Substitutions in an antibody Fv directed at cytidine deaminase

The target was a bacterial cytidine deaminase: MLINDKVLLQMANDARKNAYCPYSKFPVGAALLCSDGAVFTGVNVENAVNGLSICAERTAIFKAISEGHHDFVKLAVSCASDACRPCGACRQVIFEHAPEIEILMGNPDGSFVRTTIRDLLPEAFERPG

The starting Fv, numbered sequentially along each chain, was: VH: EVQLVESGGGLVQPGGSLRLSCAASGFTFSDYYMHWVRQAPGKGLEWVASIDPDDGSTSYADSVKGRFTISADTSKNTAYLQMNSLRAEDTAVYYCARYDYTPPSPGVYTVGLAYWGQGTLVTVSS VL: DIQMTQSPSSLSASVGDRVTITCRASQSIGYSLAWYQQKPGKAPKLLIYSVSYLHSGVPSRFSGSRSGTDFTLTISSLQPEDFATYYCQQNHPNTMTFGQGTKVEIK

A model of the two together, with the target as the first chain:
């Protein structure tokens, strides 16, 4: 009831203009909605060593956590592809911090496909206990 | 520049119906949830209903479910509250209200109910 | 449903006093808590959002804090214009709940 899905996706889209993606040339933006109405944006920040690259979803989540926010309700992702999907590593990070989160996978025209992290990462890894 | 103006309040008999309007200006109407909050004379604030004008999704307080209907007309930048089967306990000032967004570093924050209309009085009495 | 229990329901204070108003949530709401001031015949005015952030134009004598599910509004030095009713509000997840209000009266 705080920020509607259209506005959240637009925040993700606006953020992707700041992406650092010289290797893929594929800018991705994310917008993470917290339960108190706070929104943290993220963009992909690439590195010449691929393992050091950080996706938009992770930059948003890590920013929010570093600012003391841990209760995440919804995540919008924007890129040039239809139904912009988190990568597998990002799905695991999303699941770790928000296993019930809804995800808006943006289309280039501003529409989106709605899903959950559980649908994107079935049988996700969890430590015992 | 943001303005919310309620109208349609008045005196109505129990069991009657009334339609409230909230005319909005100074912002993109479809970008924001619209909320109705009421206050009975001498009492506290009670949330009534909310609508997302973009996708039409709605939420209602238990006290009004089945009797009240919130709607929005984006071509007129107006939210409506249709109140049916009115009871004496529905007597209140009805406000429409909207959240704001503000960019504190490093994120964007939803700033509570920052915008309120002046309210419109509904009196349910025989 | 999340219940917001506000206390006290009223208080009398003098100009210059430190005033503290408490809200307790019936379950965890994180930082989803705002405070409003309302004067007779007027719409509520937003004071504080997300527990501790002052809305634009709100004097620095107002502050908010959280300890678990207990939330506190503090007025460090009460001014004549602060005599009003104060409400806390939560909006998690798809509902809003207000506290019943605290009336602050001049002694």

All structures and binding outcomes described here were computed, not measured.

The first trial introduced heavy-chain Y33→L/D54→I/V108→D, and predicted binding was far weaker. Heavy-chain Y33 had lain across target M1, L2, I3 and N4, D54 had formed a salt bridge with target K6, and V108 had grazed target A38 and V39. The variant could not be placed reliably, so the loss of aromatic packing and charge pairing was only a plausible explanation.

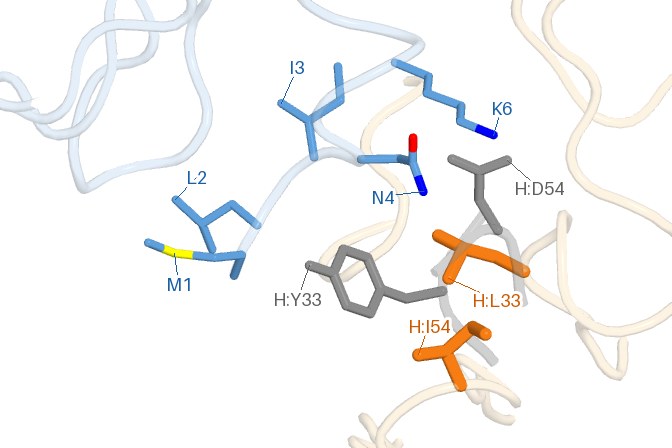
Heavy-chain Y33→L/D54→I beside target M1 to N4 and K6, with old side chains gray, new ones orange and target residues blue. Throughout, dashed lines are the polar contacts of just the one model drawn; the description keeps to bonds found in a majority of the models.

Heavy-chain S50→G/P106→S with light-chain T95→S ranked far worse than the starting sequence. Heavy-chain S50 had rested against target M1, while heavy-chain P106 and light-chain T95 had only brushed target K63 and M1, respectively. No dependable complex emerged. Adding a glycine and removing a proline may have loosened the binding loops.

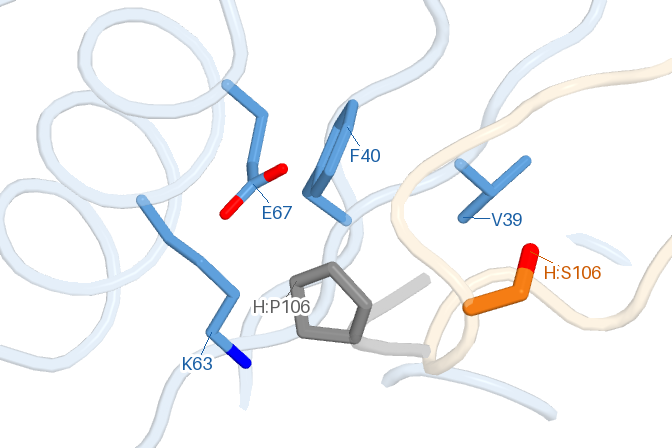
Heavy-chain P106→S, overlaid on the earlier pose, near target V39, F40, K63 and E67.

The combination of heavy-chain S30→A/D52→E and light-chain T95→V was computed to be highly unfavorable. Heavy-chain S30 had hydrogen-bonded to target K6, and D52 to target N4. Alanine lacks the hydroxyl and glutamate may overreach, although the variant's position was too uncertain to confirm either effect.

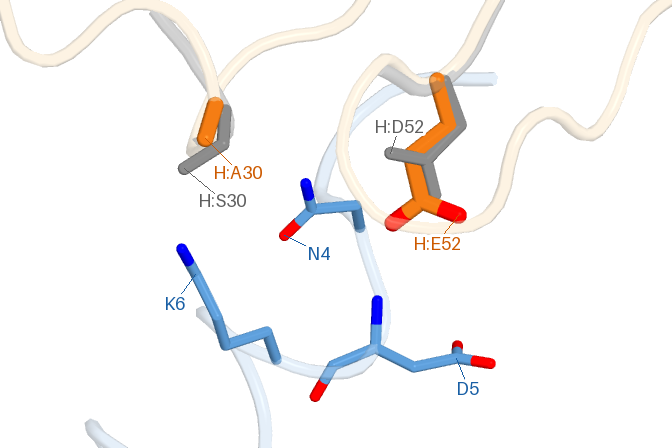
Heavy-chain S30→A/D52→E, overlaid on the earlier pose, near target N4, D5 and K6.

With heavy-chain D31→F/Y33→F and light-chain S50→T, the modelled interaction became much weaker. Heavy-chain D31 had formed a salt bridge with target K6, which phenylalanine cannot do, whereas light-chain S50 had made no lasting contact. Without a credible structure, the lost charge could not be distinguished from the lost hydroxyl of heavy-chain Y33 as a cause.

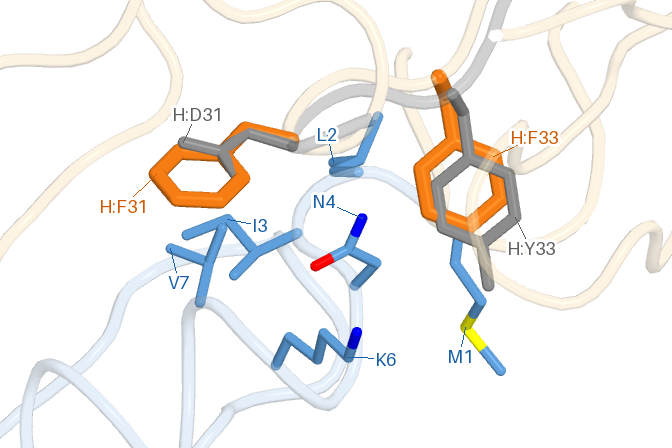
Heavy-chain D31→F/Y33→F beside target M1 to N4, K6 and V7.

Heavy-chain S30→T with light-chain S32→A/H92→Y was predicted to be beneficial and became the parent sequence. Light-chain H92 had scarcely reached target S35, but the longer tyrosine packed against it and hydrogen-bonded to target D71. Light-chain A32 stayed against target D36 without serine's hydrogen bond. Heavy-chain T30 kept its backbone bond to target N4, though this model lacked the bond to K6. The tyrosine seemed the likeliest contributor, but was not tested alone.

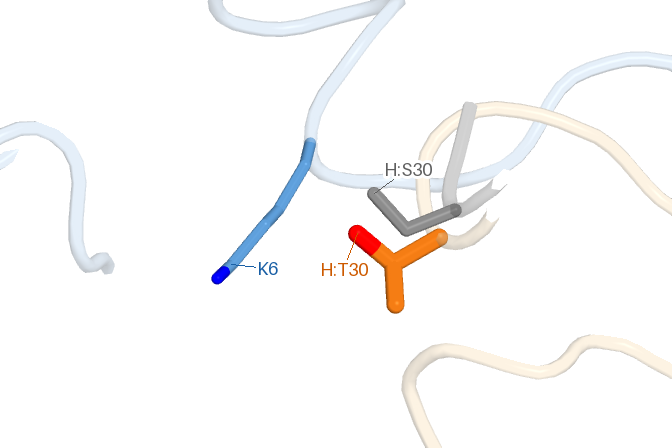
Heavy-chain S30→T beside target K6.

The next trial combined heavy-chain Y101→I with light-chain Y31→S/N91→L and ranked worse than the parent sequence. Heavy-chain I101 still touched target I3 and M11 but gave up tyrosine's contact with V7 and its hydrogen bond to the L2 backbone. Light-chain S31 lost the packing against target H69, while L91 remained against target L2. Any of these substitutions could have contributed.

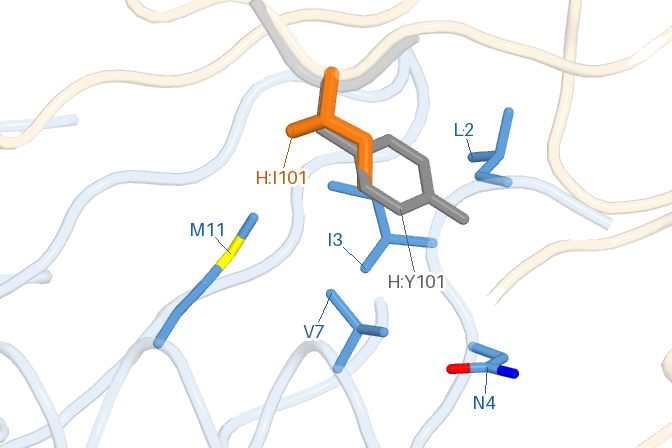
Heavy-chain Y101→I among target L2, I3, N4, V7 and M11.

After heavy-chain D31→L and light-chain A32→I/P93→S, predicted binding was far weaker. Heavy-chain D31 had contacted target N4 and V7, and light-chain A32 and P93 had sat against target D36 and S35, respectively. No trustworthy arrangement was found. Isoleucine may have crowded target D36, and leucine removed a negative charge near target K6.

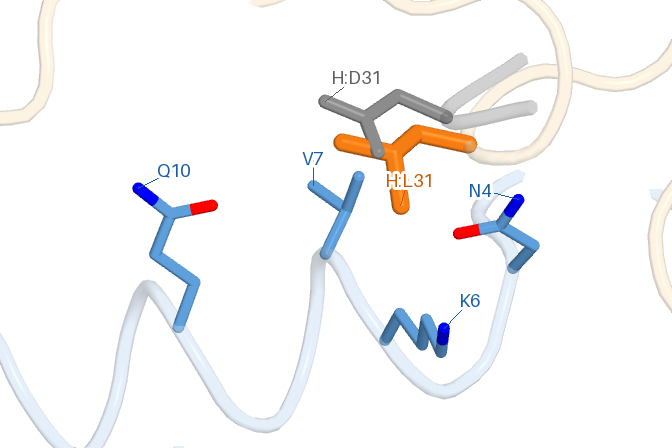
Heavy-chain D31→L, overlaid on the earlier pose, near target N4, K6, V7 and Q10.

Heavy-chain P103→E with light-chain Y31→N/P93→G ranked far better, and all three substitutions entered the parent sequence. Light-chain N31 exchanged packing against target H69 for a hydrogen bond from its own backbone to target D36. Light-chain G93 replaced proline's packing against target S35 with a bond between the two backbones. Glycine has the amide hydrogen and flexibility that proline lacks, which may have let the loop fit more closely.

Elsewhere, light-chain Y92 gained contact with target D36, light-chain N94 bonded to the target M1 backbone, and heavy-chain Y109 met target T41. Heavy-chain position 103 had no persistent contact before or after, so contacts did not explain any part it played.

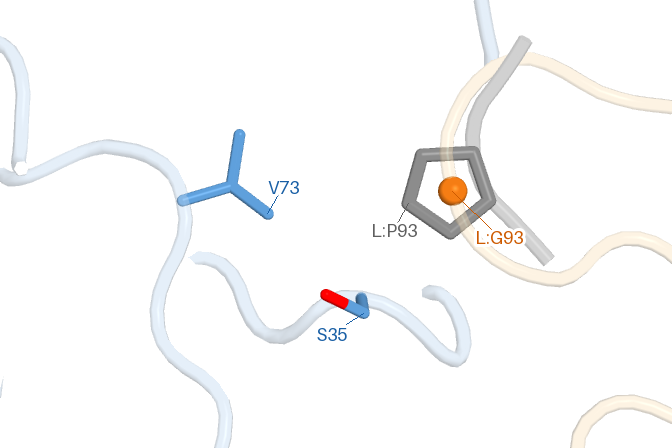
Light-chain P93→G near target S35 and V73.

Heavy-chain Y99→I/V108→T with light-chain N91→I was predicted to be strongly deleterious. Heavy-chain Y99 had packed against target L2, which isoleucine hardly reached, and heavy-chain H35 lost target M1. Heavy-chain T108 and light-chain I91 kept their respective contacts with target F40 and L2. A poorer fit around the target's N-terminus probably outweighed new packing against target M11 and G37.

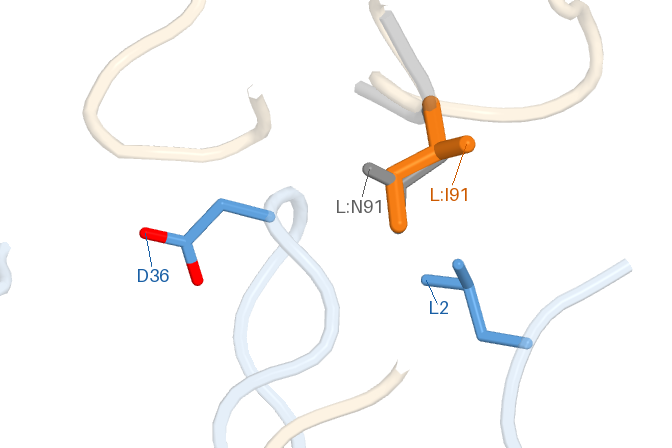
Light-chain N91→I near target L2 and D36.

When heavy-chain Y101→I was paired with light-chain N91→I/M96→I, the modelled interaction weakened. Heavy-chain I101 kept target I3 but lost V7, and light-chain I91 only skimmed target L2. Target M1 still touched light-chain I96 but traded heavy-chain H35 for S59. Light-chain N31 also lost its bond to target D36, suggesting that the branched side chains had disturbed neighboring loops.

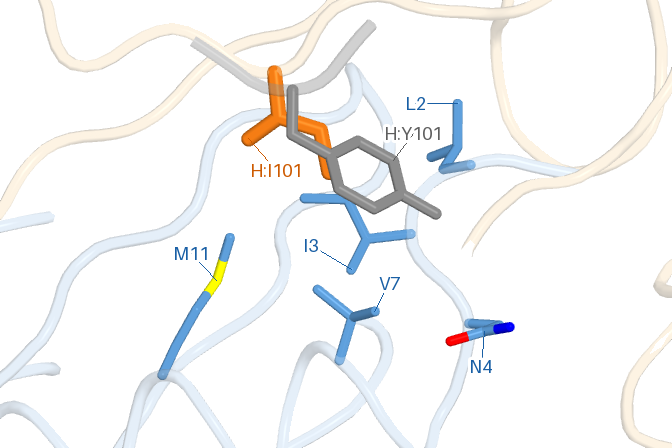
Heavy-chain Y101→I with target L2, I3, N4, V7 and M11.

A trial of heavy-chain Y101→I/V108→T with light-chain N91→I was computed to be unfavorable. Heavy-chain I101 contacted target I3 and M11 instead of I3 and V7, and packing against target F40 and L2 persisted. The bond from light-chain N31 to target D36 again disappeared, so retaining hydrophobic contact apparently did not preserve the polar fit nearby.

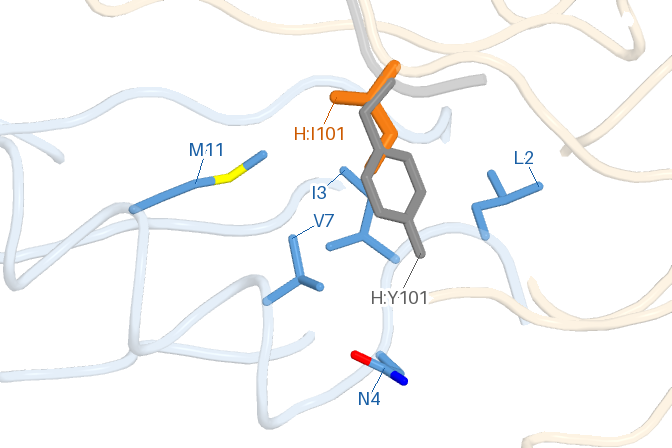
Heavy-chain Y101→I shown against target L2 to N4, V7 and M11.

Heavy-chain T30→D with light-chain A32→S/Y92→G ranked far worse. Heavy-chain D30 made a salt bridge to target K6, where threonine had hydrogen-bonded in the parent sequence, and light-chain S32 stayed against target D36. Light-chain G92, however, lost tyrosine's packing against target S35 and D36 and its bond to D71. The hydrogen bonds of light-chain N31 and N94 also vanished, as did the contact of heavy-chain D54 with target K6. Removing the ring probably cost more than the new charge pair supplied.

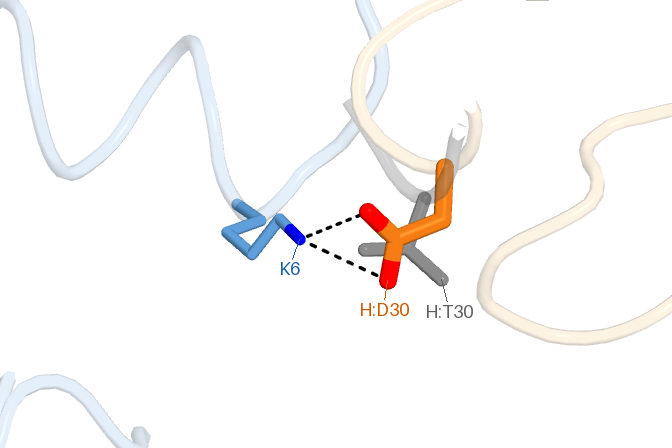
Heavy-chain T30→D beside target K6.

For heavy-chain S59→M/V108→L with light-chain T95→Y, predicted binding was much weaker. Heavy-chain S59 and light-chain T95 had lain at the fringe of target M1, and heavy-chain V108 against target F40. Every replacement was larger, making crowding a reasonable inference, but no reliable structure was obtained.

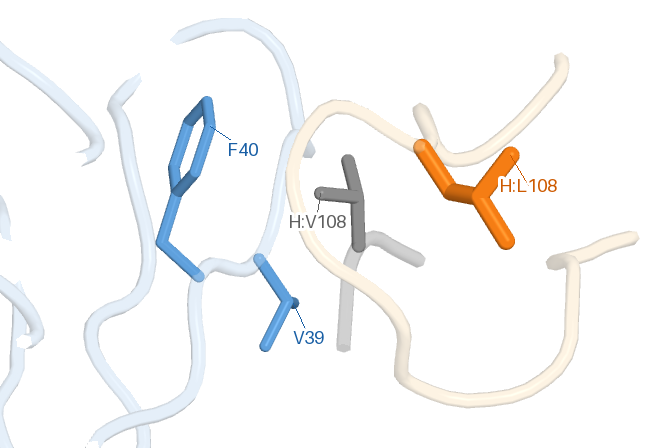
Heavy-chain V108→L near target V39 and F40.

Heavy-chain Y101→I with light-chain A32→G/N94→G was predicted to be neutral, and the parent sequence was retained. Heavy-chain I101 lost target V7, light-chain G32 only grazed target D36, and G94 lacked the bond to the target M1 backbone. These thinner contacts did not explain the unchanged ranking. Every earlier trial containing heavy-chain Y101→I had also replaced light-chain N91, which pointed to that asparagine as the more sensitive residue without proving it.

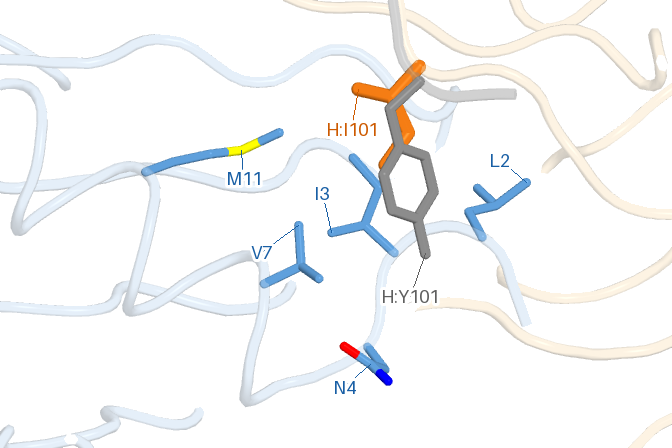
Heavy-chain Y101→I next to target L2, I3, N4, V7 and M11.

Heavy-chain G107→D/Y109→I with light-chain Y92→V was computed to be strongly unfavorable. Heavy-chain G107 and Y109 had paired their backbones with target T41 and V39, and Y109 had packed against target M11, V39 and T41. Heavy-chain D107 instead met target F40 and formed a salt bridge with K63, while heavy-chain V108 took over the bond to target V39 and I109 disengaged. The loop appeared to have slipped out of register. Light-chain V92 kept only target S35, and N31 lost its bond to target D36, so both chains may have contributed.

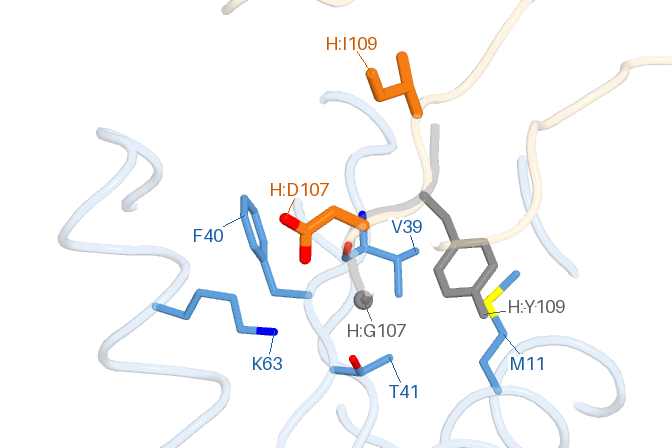
Heavy-chain G107→D/Y109→I among target M11, V39, F40, T41 and K63.

The best design carried heavy-chain S30→T/P103→E and light-chain Y31→N/S32→A/H92→Y/P93→G. It ranked far better than the start, and its interface was modelled with confidence.

Its sequence was: VH: EVQLVESGGGLVQPGGSLRLSCAASGFTFTDYYMHWVRQAPGKGLEWVASIDPDDGSTSYADSVKGRFTISADTSKNTAYLQMNSLRAEDTAVYYCARYDYTEPSPGVYTVGLAYWGQGTLVTVSS VL: DIQMTQSPSSLSASVGDRVTITCRASQSIGNALAWYQQKPGKAPKLLIYSVSYLHSGVPSRFSGSRSGTDFTLTISSLQPEDFATYYCQQNYGNTMTFGQGTKVEIK

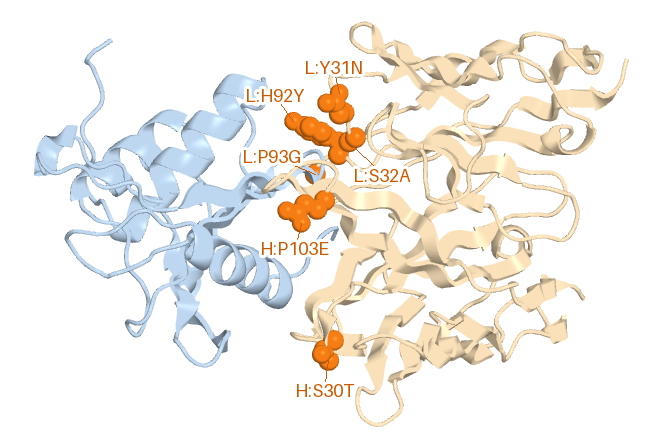
The final complex, with the target pale blue, the binder pale orange and side chains that differ from the start as orange spheres.

The predictions favored a binder that enclosed target M1 to I3 with largely aromatic and hydrophobic side chains, namely heavy-chain Y33, H35, W47, Y99 and V111 and light-chain M96, alongside the polar light-chain N91. Heavy-chain position 101 appeared to accept tyrosine or isoleucine. Target N4 and K6 were matched by short polar or acidic residues at heavy-chain 30, 31, 52 and 54. Around target S35, D36 and D71, the favored light-chain combination was asparagine at 31, a small residue at 32, tyrosine at 92 and glycine at 93. Along target V39 to T41, it was heavy-chain G107, V108 and Y109, combining backbone pairing with packing.

Because substitutions were tested in groups, these preferences remained inferences. The predictions argued against shrinking the tyrosines at heavy-chain 33, 99 and 109 or light-chain 92, making light-chain 91 hydrophobic, adding bulk beside target M1 or D36, removing acidic residues near target K6, and trading backbone hydrogen bonds for a salt bridge.